User: The target is a PRELI/MSF1 domain-containing protein from Penicillium.

Target sequence: MKVFSSACTFDYSWDEVSTANWRKYCPWNDKVTHVVGVDTLSRTVDPSTGILRTERLITCNQSVPQWVLTLLGGTTTSHVYEVSYVDPVSKKVTMCSNNLTWSNVLNVRETVTYQPSSIDPSATTQFTQEAKITALCGGWQKIKNKVEEASVERFRENAKIGREGFETVLEMSRRVFGEQRDLEKQKL

Starting binder: MEVESDGNPYRIRDPDDNAAVEAEKRGDKYYHMFYYDDYDPETGKLLYRVRVLVVSKDGSEIYEYSR

This is the structural model for those sequences.
């Protein structure tokens, strides 16, 4: 098992980040073109806590090295299961995901959080990310280690690109939707 | 709208995969605002559709409205 972890601060409020997060796969974000499908399986609200729980199936299509393609049986399409929790009381978004495809070969578990940053809680958001990557096949420990290392490097690259893309989504979300969002909140 | 008072989760019907959701507690109520980023196919303009789900803190009132 290899672990990747990362953290950063966005200069956007939690309200802005938690809303814009749903727009990260929009056509305006050209940094996530490997995501070809997003399907909401369920959305529920716990009336005792106000927590919004969302289950999604994310379909990805991504170019991979030939030896990886051979392990995967010649397909580049993958599916990721995601559960997210939006807690309006603690102001915390938690997103937990795992791969559904190739799960007998490679296990990838990701946890992402968004919370107000202690630096400026009303205007900035702390992002945290952790991924646990385990190779389950290959027979040889050296092959398992190599698969895990390659997968962590790929994850690190995608995570960096994803943060850059999300920054663009945050800017667009503030610019395009900020006034409408403020008006709708006043109507409450 | 359906009222569920026994602690069961309230299931949102026909959720939009791309709807942006803002969640906020105000007093004893939880507000979930669903922003639909739809474009008018004839004009290309953003439609600004909103659906609001309101939940009382104990689940005694659950209702929604849209425009």
């Amino acid at each position: 098992m290899k672990v990747f972890s990362s953290a950063c601060t966005f200069d956007y409020s939690w309200d802005e980040v938690s809303t814009a997060n749903w727009r990260k796969y929009c056509p305006w974000n050209d940094k996530v073109t490997h995501v070809v499908g997003v399907d909401t399986l369920s959305r529920t609200v716990d009336p005792s806590t106000g927590i919004l729980r969302t289950e999604r199936l994310i379909t990805c299509n991504q170019s991979v090295p030939q030896w990886v393609l051979t392990l995967l049986g010649g397909t580049t399409t993958s599916h990721v299961y995601e559960v997210s929790y939006v807690d309006p009381v603690s102001k915390k978004v938690t997103m937990c995901s795992n791969n559904l495809t190739w799960s007998n070969v490679l296990n990838v578990r990701e946890t992402v959080t968004y919370q107000p940053s202690s630096i400026d809680p009303s205007a900035t958001t702390q992002f945290t990310q952790e991924a646990k990557i385990t190779a389950l096949c290959g027979g040889w420990q050296k092959i398992k280690n190599k698969v895990e290392e390659a997968s962590v490097e790929r994850f690190r690259e995608n995570a960096k690109i994803g943060r850059e893309g999300f920054e663009t989504v945050l800017e667009m979300s503030r610019r395009v939707f900020g006034e409408q969002r403020d008006l709708e909140k006043q109507k409450l | 709208m359906e009222v569920e008072s026994d602690g069961n989760p309230y299931r949102i019907r026909d959720p939009d995969d791309n709807a942006a959701v803002e969640a906020e507690k105000r007093g004893d109520k939880y507000y979930h605002m669903f922003y639909y980023d739809d474009y008018d196919p004839e004009t290309g303009k953003l439609l600004y559709r909103v659906r609001v789900l309101v939940v009382s803190k104990d689940g005694s009132e659950i209702y929604e409205y849209s425009r």

All structures and binding effects discussed here are computed predictions, not measurements.

The first mutant has E22→W and Y31→F. Binder E22 forms salt bridges with target R181 and K185, and Y31 rests against target L188. What happens?

Reply: Predicted affinity decreases sharply, and no reliable pose emerges. Losing the acid beside two basic helix residues is a plausible cause, though Y31→F may contribute.

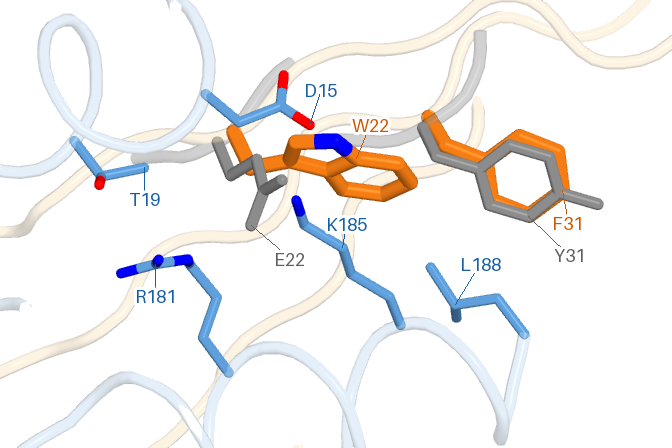
E22→W and Y31→F near target D15, R181, K185 and L188, with old side chains gray, new ones orange and target residues blue. Only one of the repeated predictions is pictured each time, with dashes for its possible hydrogen bonds; the description keeps to bonds found in a majority of the models.

User: What about P15→W with L46→T? These binder loop residues touch target T40 and R43, and target F177, respectively.

Reply: The pair is expected to hurt badly. W15 only grazes R43, and T46 has no stable partner. Tryptophan may reshape its loop, while threonine offers F177 less hydrophobic surface.

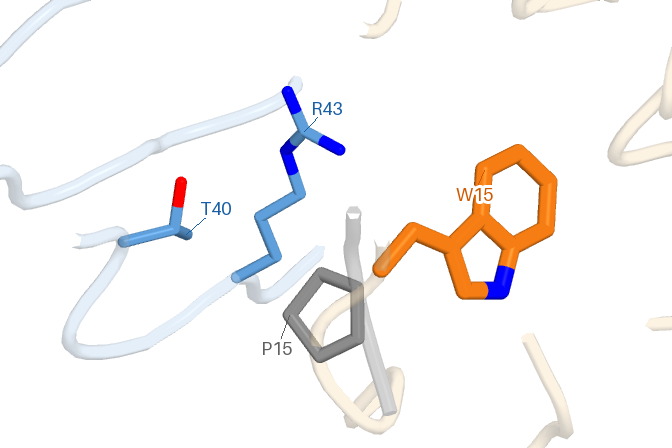
P15→W beside target T40 and R43.

User: Next are A20→N and V55→M, where binder A20 meets target R23 and V55 meets target P47.

Reply: This is a much poorer predicted binder, with no dependable pose. Both strand positions get larger side chains, so crowding is possible.

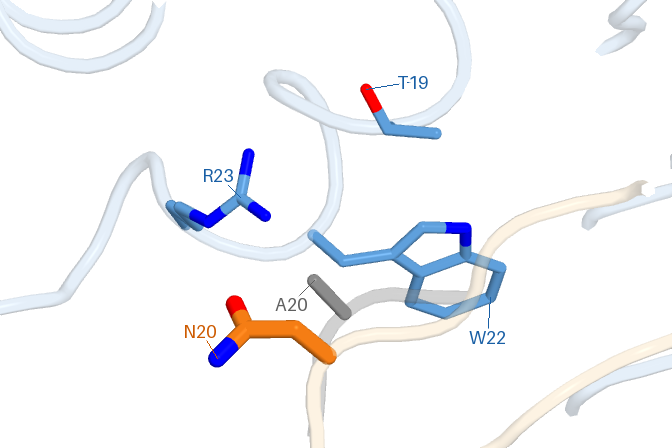
A20→N near target T19, W22 and R23.

User: And D17→E with H32→N? Binder D17 hydrogen-bonds to target T40. H32 lies against target V45, G50 and L52, bonding to the G50 backbone.

Reply: Predicted affinity falls steeply, and the binder's placement becomes uncertain. The longer glutamate may misalign the T40 bonds, and asparagine lacks a ring to cover V45 and L52.

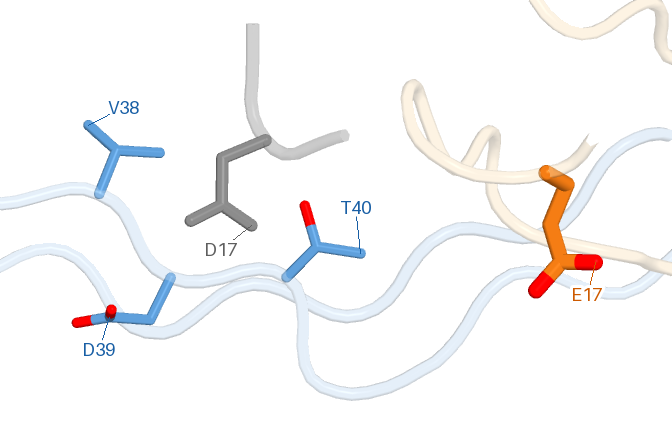
D17→E, overlaid on the baseline pose, near target V38, D39 and T40.

User: How do Y10→F and D16→N fare? Binder Y10 pairs backbones with target V45, while D16 skims target T40 and R43.

Reply: They are expected to hurt. The pose shifts, F10 has no lasting contact, N16 only skims T40, and binder D17 loses a bond to T40. Why such conservative substitutions move the binder is unclear.

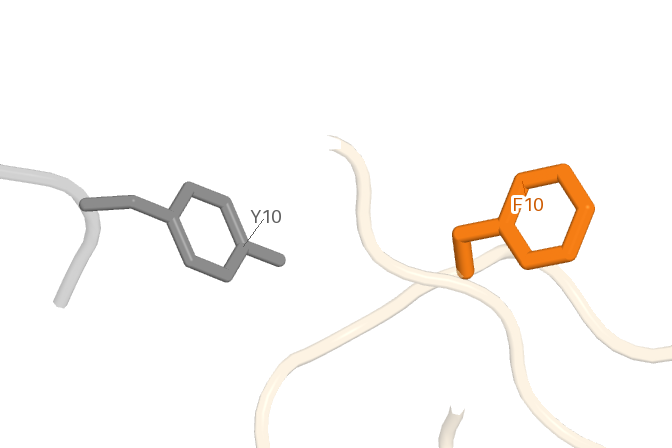
Y10→F, with the old binder overlaid on the new pose and no target residue close enough to draw.

User: Consider V21→I and K25→V. Binder V21 sits against target W22 and L52, and K25 brushes target P88 and V89.

Reply: This mutant is a better predicted binder and becomes the baseline. In a shifted pose, I21 keeps both partners, reaches target R43 and makes a backbone hydrogen bond to W22, while V25 settles against P88. Fuller hydrophobic packing probably helps, but either substitution could be responsible.

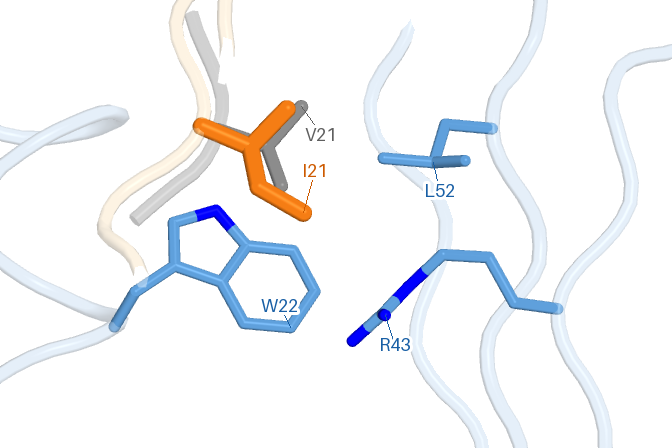
V21→I among target W22, R43 and L52.

User: What do P9→L and H32→Y do? Binder P9 has no regular partner, and H32 touches target V45 and L52 and bonds to the G50 backbone.

Reply: Predicted affinity increases greatly, so both are carried into the baseline. L9 packs against target T44 and D46, Y32 retains histidine's contacts, and binder Y10 regains its backbone pairing with V45. Removing proline may let the strand pair more regularly, and tyrosine may cover the hydrophobic patch better.

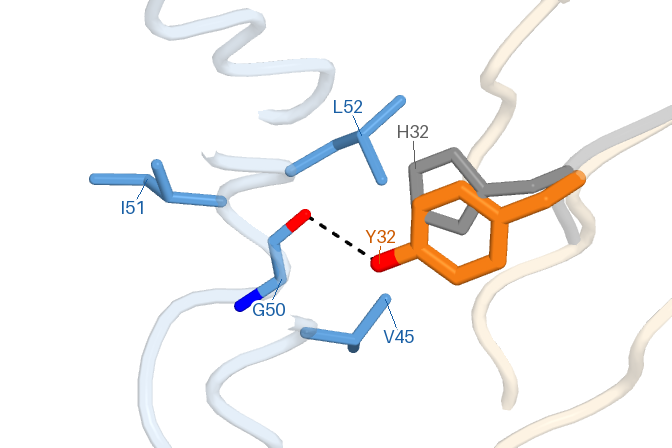
H32→Y beside target V45, G50, I51 and L52.

User: Now take I21→R and Y35→Q. Binder I21 contacts target W22, R43 and L52, and Y35 lies across target T19, Q180, R181 and E184.

Reply: They are expected to hurt severely, leaving no convincing pose. Arginine would put a charge into a largely hydrophobic spot beside R43, and glutamine gives up a broad ring.

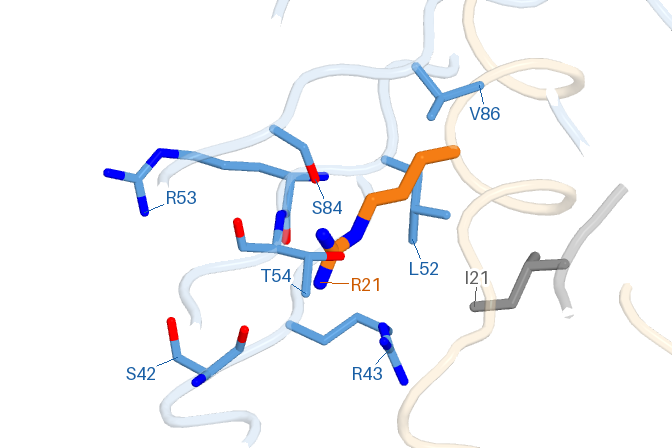
I21→R, overlaid on the baseline pose, near target R43, L52 and V86.

User: What about Y10→E with V25→K? Binder Y10 pairs with target V45 and rests on P47, while V25 now only brushes target P88 and V89.

Reply: The result is a far poorer predicted binder. E10 loses both contacts, and K25 touches V89. The missing ring against P47 may matter, though two substitutions share the blame.

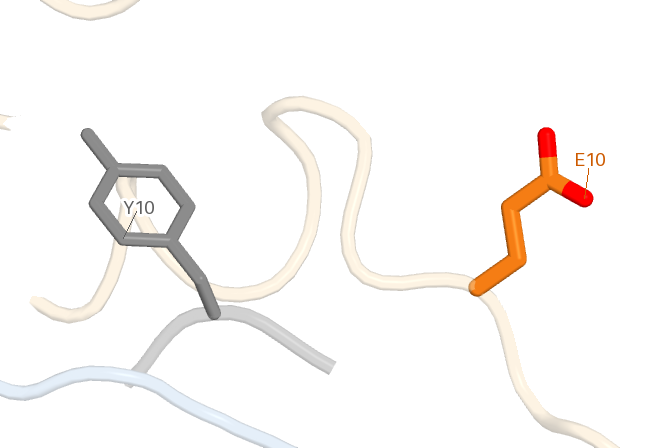
Y10→E, with the old binder overlaid on the new pose and no target residue close enough to draw.

User: Then there are Y35→E and Y48→L. Binder Y35 spans target T19, Q180, R181 and E184. Y48 packs against target F177 and Q180, with hydrogen bonds to V176 and Q180.

Reply: Predicted affinity decreases. E35 gains salt bridges to target R23 and R181, and L48 touches Q180 and R181, but the hydrogen bonds and F177 contact at position 48 disappear. New charge pairs apparently cannot replace the two tyrosines.

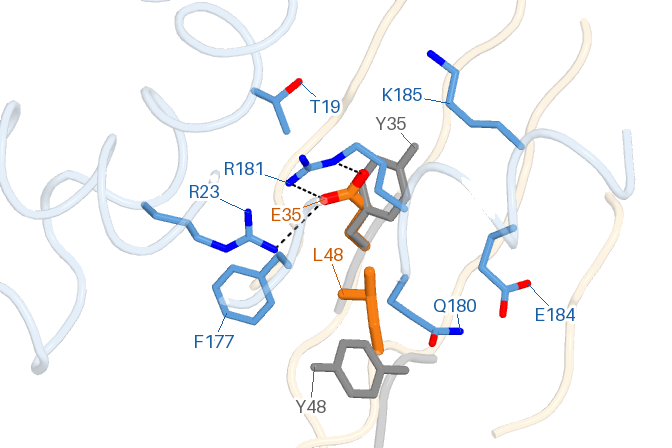
Y35→E and Y48→L near target R23, F177, Q180 and R181.

User: Suppose Y10→E comes with I21→V. Binder Y10 meets target V45 and P47, and I21 meets target W22, R43 and L52.

Reply: That is expected to hurt greatly. E10 keeps its partners here, but V21 no longer reaches R43, and binder L9 loses target T44. These modest changes do not fully explain so large a drop.

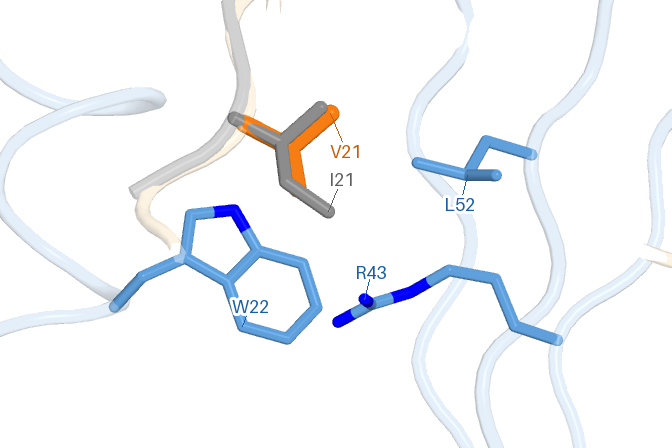
I21→V among target W22, R43 and L52.

User: And V25→R with D38→S? Binder V25 lightly touches target P88 and V89, and D38 has no consistent contact.

Reply: This is a poorer predicted binder. R25 lies against V89, S38 stays unengaged, and binder A20 and E22 lose target T19. The nonpolar target loop may prefer valine to a long, charged chain, though the contacts leave this open.

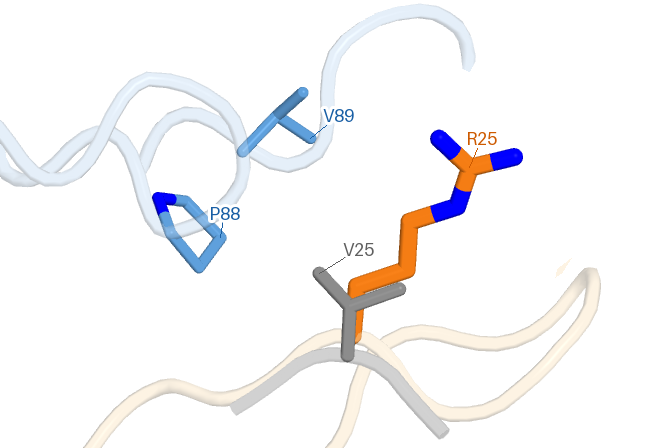
V25→R beside target P88 and V89.

User: How about E22→L and R26→Y? Binder E22 bridges to target R181 and K185. R26 bonds to the K185 backbone and touches target L188.

Reply: Predicted affinity goes down. L22 packs against target D15 and R181, and Y26 keeps L188, but these positions lose their salt bridges and hydrogen bond. This end of the helix seems to favor charged partners.

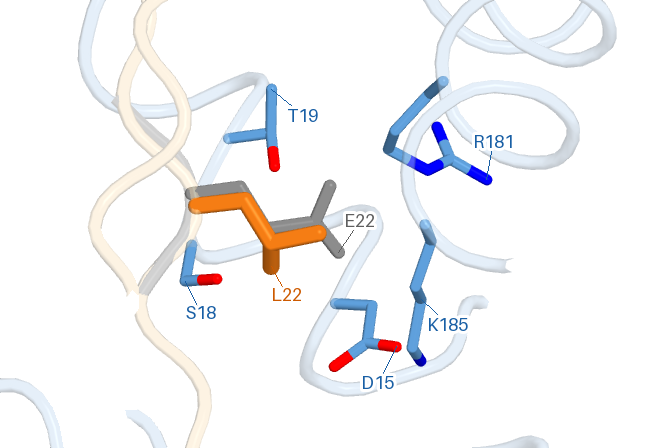
E22→L near target D15, T19, R181 and K185.

User: What follows from I12→L and D17→R? Binder I12 pairs backbones with target R43 and packs against R43 and V45, while D17 bonds to target T40.

Reply: A large loss is predicted, and neither new residue holds a contact. Leucine generally suits strands less than isoleucine, and arginine is probably too long to reproduce aspartate's bonds.

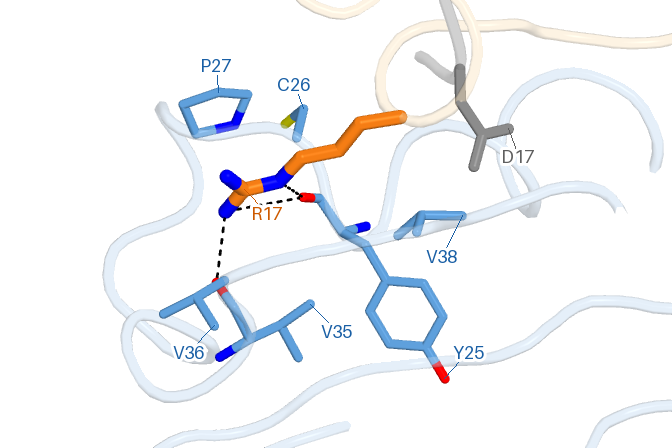
D17→R, with the old binder overlaid on the new pose, near target Y25, C26, P27 and V38.

User: Take L9→Y and Y10→F. Binder L9 touches target T44 and D46, and Y10 touches target V45 and P47.

Reply: This makes a much poorer predicted binder, without a trustworthy pose. Tyrosine may be too bulky at 9, or the hydroxyl at 10 may matter, since both F10 mutants fare worse.

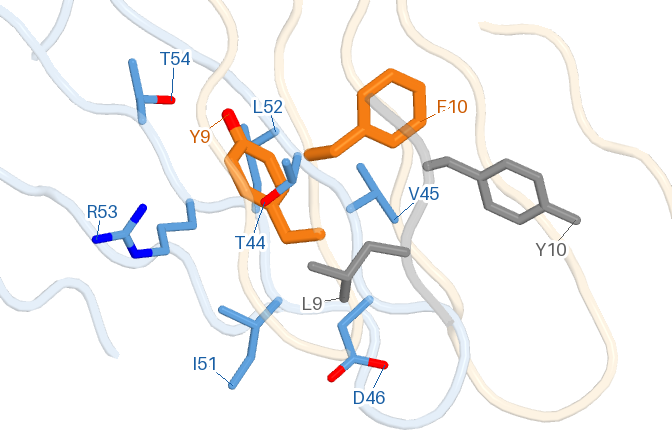
L9→Y and Y10→F, overlaid on the baseline pose, near target T44, V45 and D46.

User: What of R11→F and V50→A? Binder R11 rests on target T44, and V50 on target Q180 and E184.

Reply: Predicted affinity is essentially unchanged, so the baseline stays. F11 still meets T44, A50 keeps E184, and binder R49 gains a backbone bond to Q180. Both positions appear tolerant.

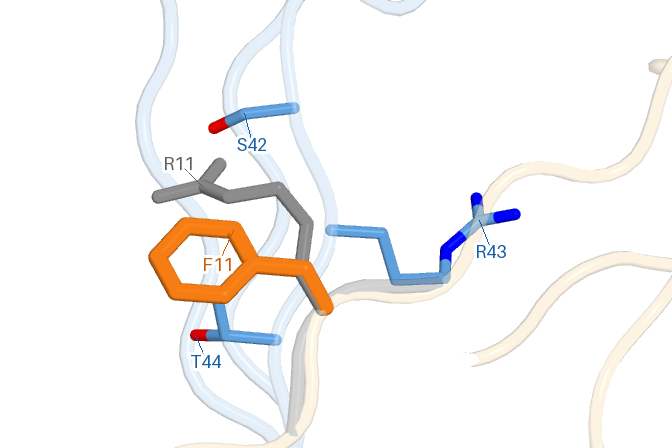
R11→F beside target S42, R43 and T44.

User: Which design is best overall, and what does this target want?

Reply: The best carries P9→L, V21→I, K25→V and H32→Y, and is a far better predicted binder than the start, with a confidently modelled interface.

Final binder: MEVESDGNLYRIRDPDDNAAIEAEVRGDKYYYMFYYDDYDPETGKLLYRVRVLVVSKDGSEIYEYSR

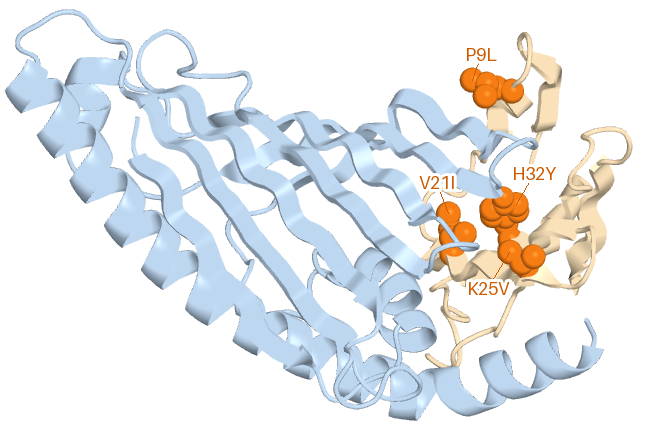
The final complex, with the target pale blue, the binder pale orange and the substituted side chains as orange spheres.

Substitutions come in pairs, so individual preferences are inferences. The predictions favor a binder strand, with L9, Y10 and I12, paired along target R43 to V45, and a short acid at 17 bonding to target T40. They favor isoleucine at 21 against target W22 and L52, and tyrosine at 32 over target V45 and L52.

Along the target's C-terminal helix, they favor tyrosines at binder positions 35 and 48, an acid at 22 facing R181 and K185, and arginine at 26. They disfavor proline at 9, charge at 10, 21 or 25, larger residues at 15, 17 or 20, and trading the helix-facing rings for salt bridges.